Fitting a minibinder to a pyridoxamine 5'-phosphate oxidase family protein

A methionine flanked by arginines on a helix marks this site on the target, a pyridoxamine 5'-phosphate oxidase family protein from Streptomycetaceae. All structures and binding outcomes here are computed, and none has been measured.

Target sequence: MSTPRAEHEAALALLAAVPYGRLALTREALPHMAVTRHIVTPDGHLILRTHKGWDIHRSADGAVVAYVADNTASGQPEAWAVQLTGTAYAMTPTRAQRMRFGEQPAAADGVPFEPVYLRIEPGYATSYRVSGLPQ

Starting binder, 82 residues: MRFELLEVEETVDRFFGSTTTELFFESPDGRTYIDLYIIRKDGKVRFEVAAIEKDENGRFERDDMREISEEEARELLRELLR

Each mutant is made from the parent, the best design so far. Mutations are always in the binder, and target residues are marked as such.

Q: D13, on strand 1, hydrogen-bonds to target H45, and loop residue F16 lies against target R5, H8, E9, L12, G44 and P122. How does D13S+F16P affect affinity?

A: Predicted affinity decreases, and the mutant cannot be placed reliably. Proline may distort the loop, but either mutation could be responsible.

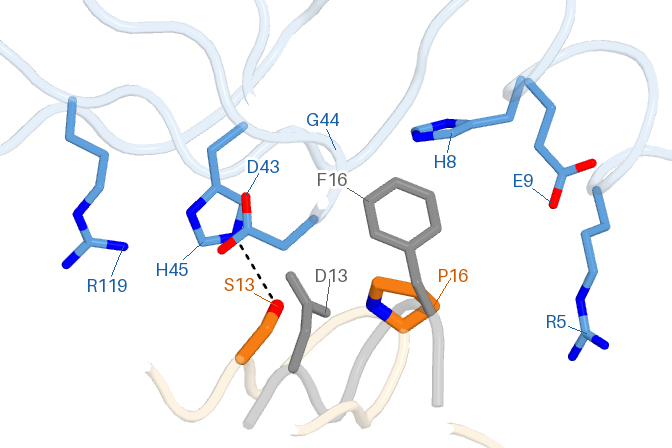
D13S+F16P near target R5, H8, E9 and H45, with old side chains gray, new ones orange and target residues blue. Throughout, dashed lines are the polar contacts of just the one model drawn; the text goes by what most predictions agree on, which may be fewer bonds.

Q: Loop residue R14 grazes target R5, and I52, on strand 4, rests on target M99. Is R14I+I52N at least as good as the parent?

A: Yes, it is predicted to match it, and a tie leaves the parent in place. Both new residues keep those contacts. Binder D13 gains a salt bridge to target R119, while binder R62 stops packing against target R100.

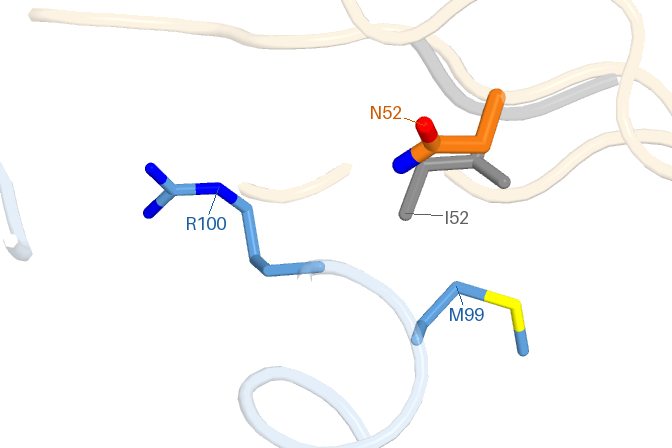
I52N beside target M99 and R100.

Q: F16 covers the patch around target H8 and L12, and E48, on strand 4, touches target P42. Say we make F16K+E48I: gain, loss or no real change?

A: No real change is predicted. K16 hydrogen-bonds to the backbone of target D43 and G44, I48 still touches target P42, and binder D35 pairs with target R100. New polar contacts may offset the lost ring.

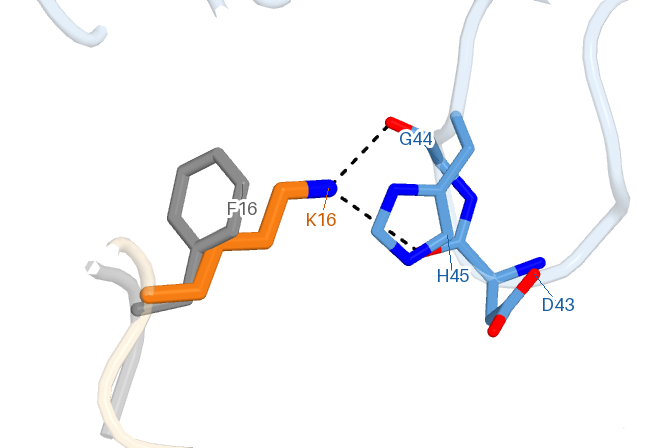
F16K near target D43, G44 and H45, with the old binder laid onto the new pose.

Q: E7, on strand 1, contacts target T94 and R95 and hydrogen-bonds to the backbone of target R95 and A96. Is E7F affinity-enhancing, affinity-reducing or neutral?

A: Strongly affinity-reducing in the prediction, with no dependable pose. The carboxylate probably caps the start of the target helix by accepting hydrogen bonds from exposed amides, which phenylalanine cannot do.

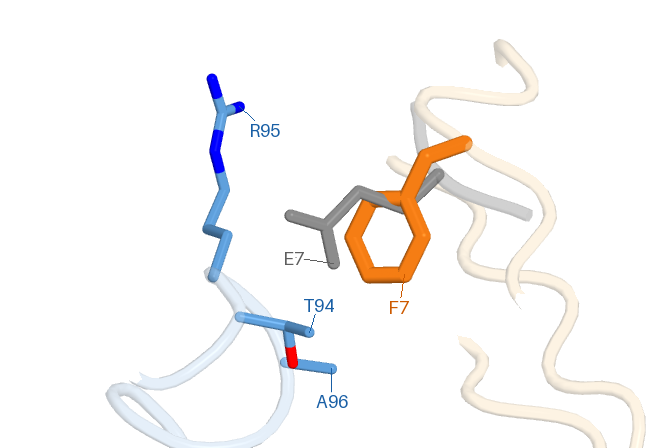
E7F, laid onto the parent's pose, near target T94, R95 and A96.

Q: Loop residue F15 meets target R5, H8 and P122, its backbone hydrogen-bonding to that arginine. F24, on strand 2, covers target R95, A96 and M99. Could F15S+F24L give a tighter hold?

A: No, the modelled hold is looser and the pose uncertain. Two aromatic rings go at once, so their effects cannot be separated here.

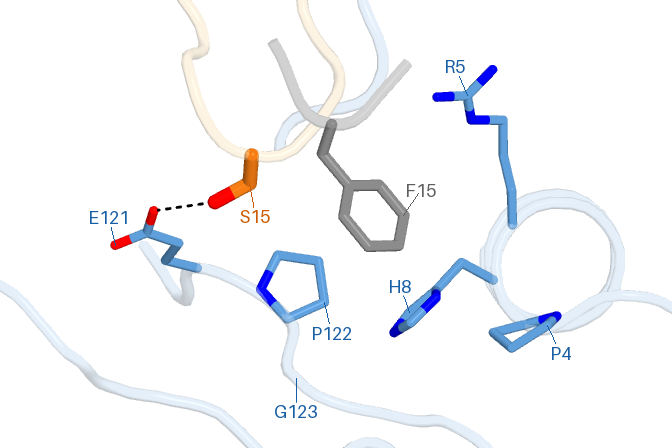
F15S near target R5, H8, E121 and P122.

Q: F15 sits among target R5, H8 and P122, and R59, on strand 5, touches target E103. What does F15L+R59P do to affinity?

A: Computed affinity decreases, and no clear binding mode emerges. Leucine may fit less well than the ring, or proline may disrupt the strand.

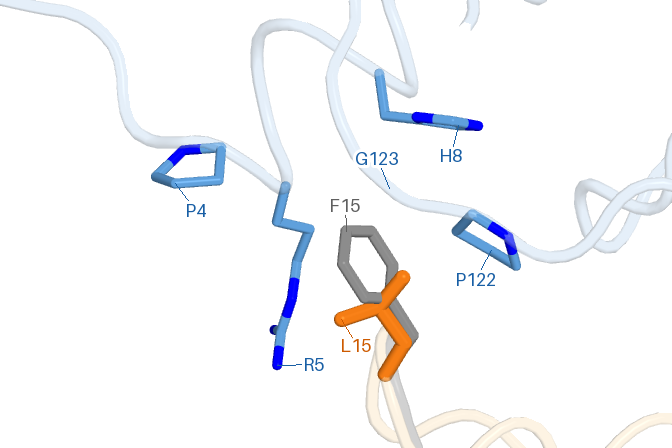
F15L, laid onto the parent's pose, near target R5, H8 and P122.

Q: D13 bonds to target H45, and F24 lies across target R95, A96 and M99. Does D13N+F24L clear the bar set by the parent?

A: Yes, it is predicted to surpass it, and becomes the parent. N13 leans on target H45 and hydrogen-bonds to the backbone of target D43, a residue that binder T11 now bonds to as well. L24 keeps the ring's partners. A neutral amide may suit this acidic loop better than a carboxylate, though neither mutation is tested alone.

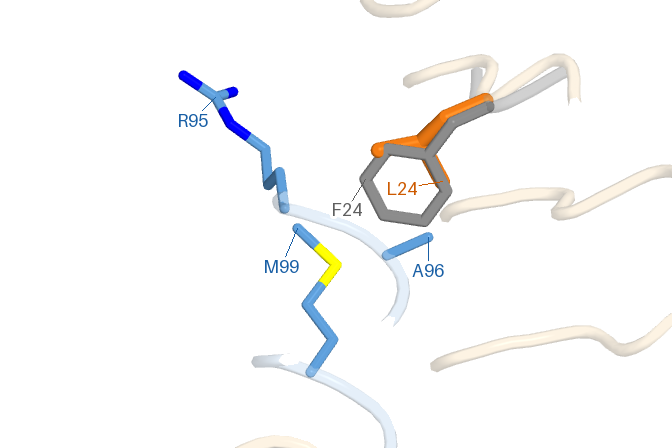
F24L against target R95, A96 and M99.

Q: F15 still contacts target R5, H8 and P122. Suppose we make F15S alone: gain, loss or no real change?

A: A large predicted loss. S15 touches target P122 and hydrogen-bonds to target E121, but lets go of target R5 and H8. The new bond apparently cannot replace the grip on that helix.

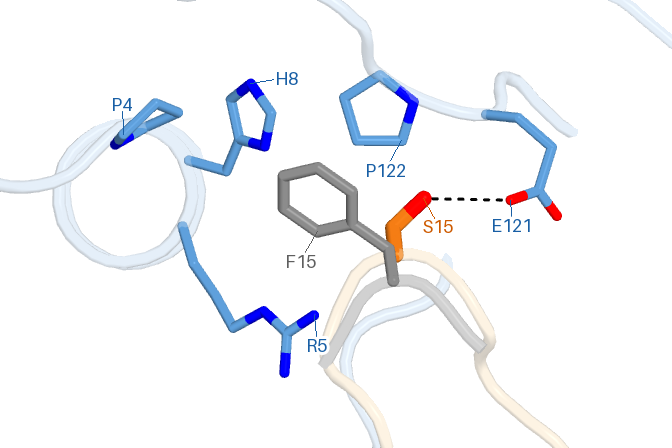
F15S beside target R5, H8, E121 and P122.

Q: Binder E9, on strand 1, touches target T94, and D35, on strand 3, only brushes target A96 and R100. How would you classify E9Q+D35M?

A: Neutral, by prediction. Q9 stays on target T94, and M35 settles against target A96, M99 and R100. Binder E22 gains a hydrogen bond to target T94, but binder R59 loses a salt bridge to target E103, so the changes may cancel.

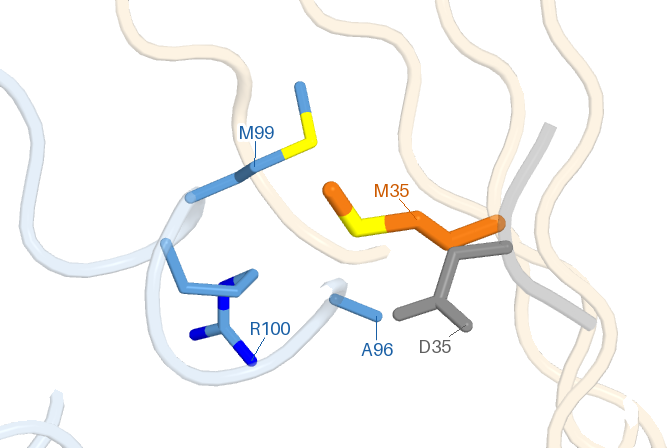
D35M near target A96, M99 and R100.

Q: R46, on strand 4, hydrogen-bonds to the backbone of target P42. Could R46I tighten the hold?

A: No, the modelled hold stays similar. I46 makes no lasting contact and binder E48 leaves target P42, which suggests that these interactions are dispensable.

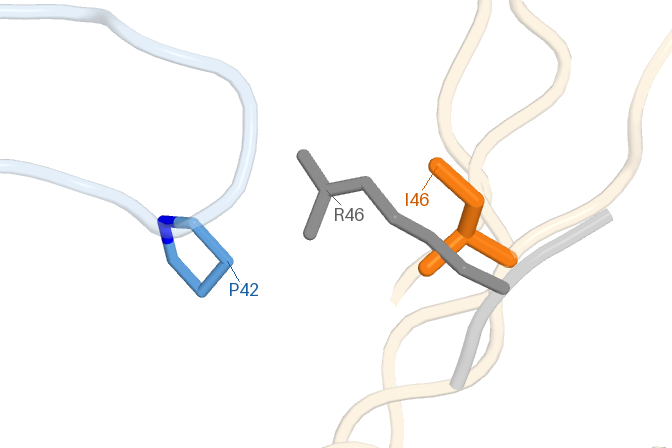
R46I near target P42.

Q: F15 engages target R5, H8 and P122, and loop residue M65 touches target P42. What is the effect of F15Q+M65W on affinity?

A: No discernible effect is predicted. Unlike serine, Q15 keeps the backbone bond to target R5 and contact with target H8, perhaps because it is longer. W65 spans target P42 and R100 and may also compensate.

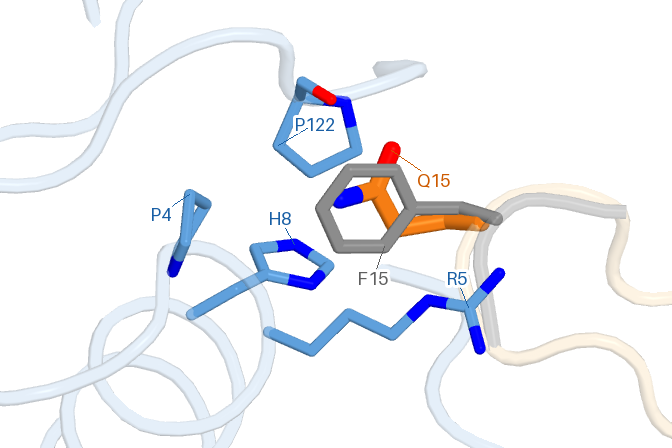
F15Q near target R5, H8 and P122.

Q: Y33, on strand 3, and F60, on strand 5, both contact target M99. R62, also on strand 5, lies against target R100 and near target R37. Does Y33F+F60Y+R62Q measure up to the parent?

A: Yes, it is predicted to surpass it, and all three mutations carry forward. Both rings stay on target M99, and Q62 hydrogen-bonds to target R100. Relief of repulsion between arginines is a plausible reason, although the ring changes may contribute.

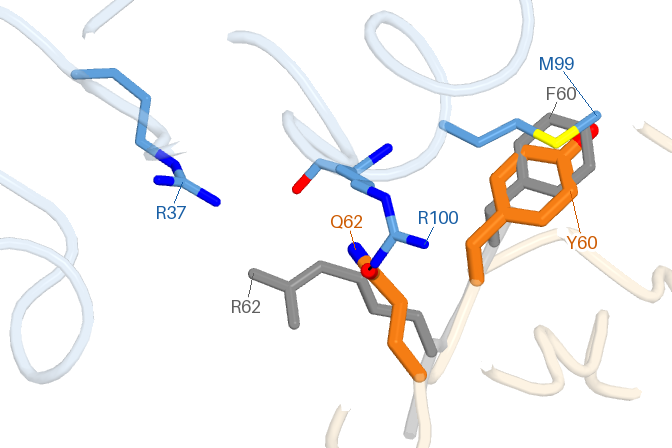
F60Y+R62Q near target R37, M99 and R100.

Q: D35 skims target A96 and R100. Say we introduce D35V: gain, loss or no real change?

A: No real change in computed binding. V35 sits against target A96, and binder N13 and E22 gain hydrogen bonds. As with methionine, extra nonpolar contact here seems to buy little.

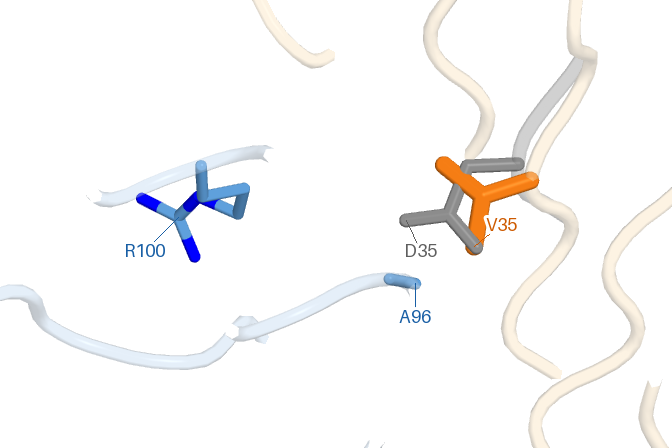
D35V beside target A96 and R100.

Q: V12, on strand 1, grazes target H45; I39, on strand 3, contacts target P42; and Y60 rests on target M99. Is V12A+I39V+Y60K enhancing, reducing or neutral?

A: Sharply affinity-reducing, as modelled. A12 and K60 keep their partners, but V39 loses steady contact, and binder T20 loses its hydrogen bond to target D43. Poorer packing at that loop or a new positive charge near the target's arginines could be to blame.

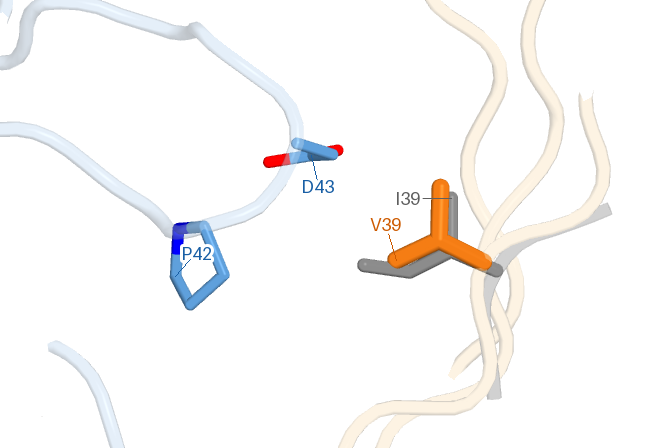
I39V near target P42 and D43.

Q: Q62 touches and hydrogen-bonds to target R100. Could Q62A give a tighter hold?

A: Yes, a tighter hold is predicted, and this mutant becomes the parent. A62 gives up the bond but still touches target R100, as binder M65 now does. A small neutral side chain may let the arginine settle closer.

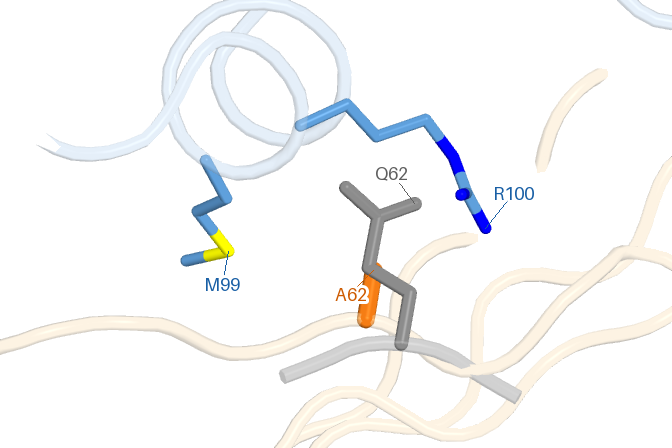
Q62A beside target M99 and R100.

Q: On strand 1, L6 brushes target R95 and binder E9 touches target T94, while A62 meets target R100. How does L6K+E9N+A62E affect affinity?

A: Predicted affinity decreases greatly. K6 and N9 keep their partners and E62 forms a salt bridge with target R100, but binder E7 loses its bonds to the backbone of target R95 and A96. Disturbing that cap is a likely cause, though no single mutation can be blamed.

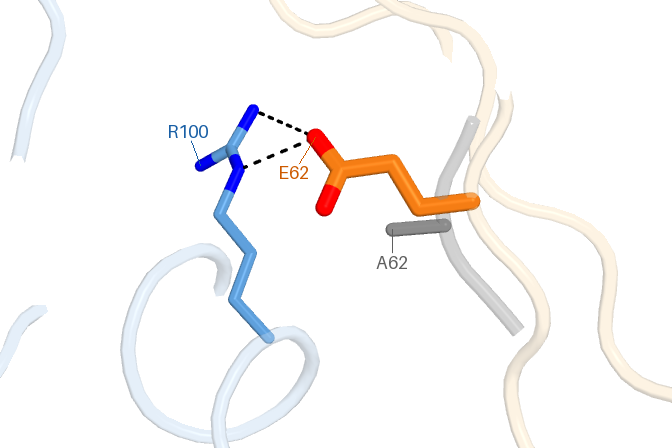
A62E beside target R100.

Q: A50, on strand 4, just reaches target R100, and Y60 contacts target M99. Is A50R+Y60F at least the parent's equal?

A: No, it is predicted to fall short. F60 stays on target M99, but R50 brings positive charge against target R100, which loses its salt bridge to binder D35. Hydrogen bonds to target P42 and D43 also go. Repulsion is plausible, though the missing tyrosine hydroxyl may matter too.

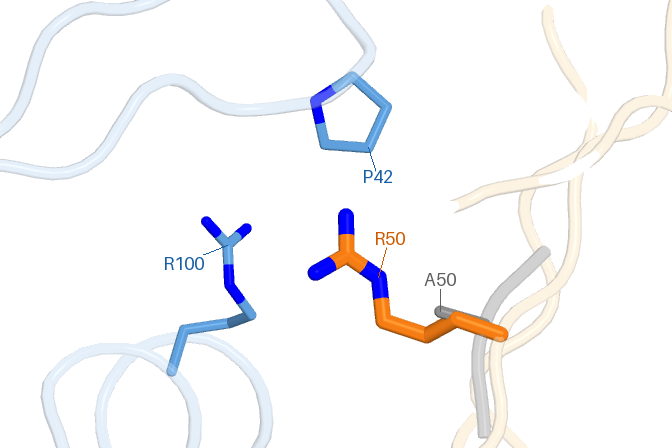
A50R near target P42 and R100.

Q: Loop residue F3 has no lasting target contact, and R59 forms a salt bridge with target E103. Say we make F3W+R59N: gain, loss or no real change?

A: A predicted gain, and both mutations are kept. W3 stays off the target, N59 touches target E103 without the salt bridge, and binder D35 loses its bridge to target R100. The contacts do not explain this improvement.

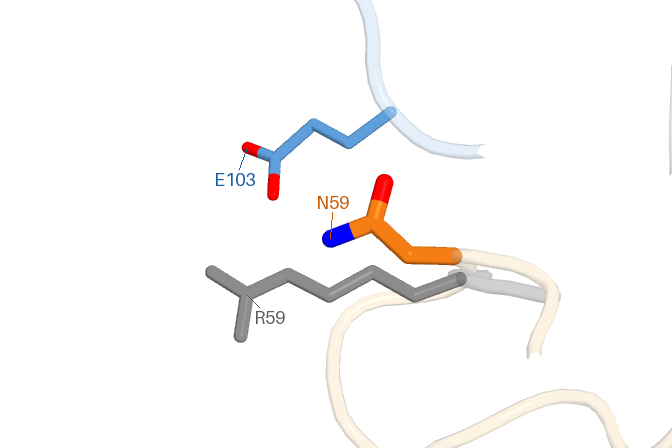
R59N beside target E103.

The best design overall carries F3W+D13N+F24L+Y33F+R59N+F60Y+R62A. Its interface is modelled with confidence, and it is predicted to bind far better than the starting binder.

Final sequence: MRWELLEVEETVNRFFGSTTTELLFESPDGRTFIDLYIIRKDGKVRFEVAAIEKDENGNYEADDMREISEEEARELLRELLR

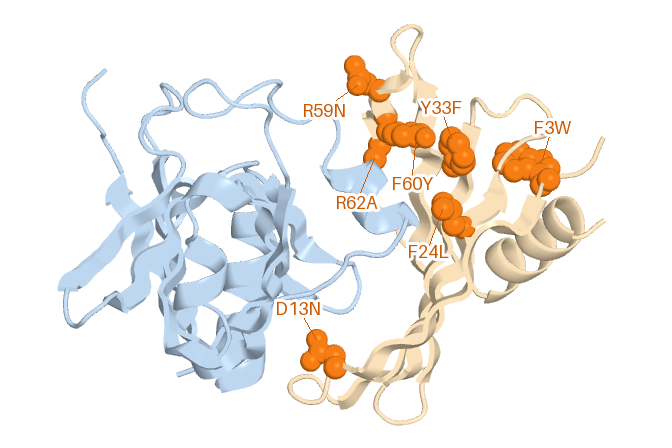
The final complex, with the target pale blue, the binder pale orange and side chains that differ from the start as orange spheres.

The predictions favor a binder that holds both target helices and the loop at target P42 and D43. Binder position 7 should keep a glutamate bonded to the backbone of target R95 and A96. Position 15 needs enough reach to engage target R5 and H8: phenylalanine serves, glutamine is tolerated alongside M65W, and serine is costly. Around target M99, the favored set is leucine at binder position 24 and aromatic rings at 33 and 60. At the target loop, it is hydrogen bonding from binder T11, N13 and T20, with packing from binder I39.

Facing target R100, the predictions favor a small neutral residue at binder position 62. Mutants with several changes argue, less firmly, against positive charge at binder positions 50, 60 and 62, and against proline at 16 and 59. Binder positions 35 and 46 appear tolerant, and an added salt bridge or hydrogen bond does not by itself bring stronger predicted binding.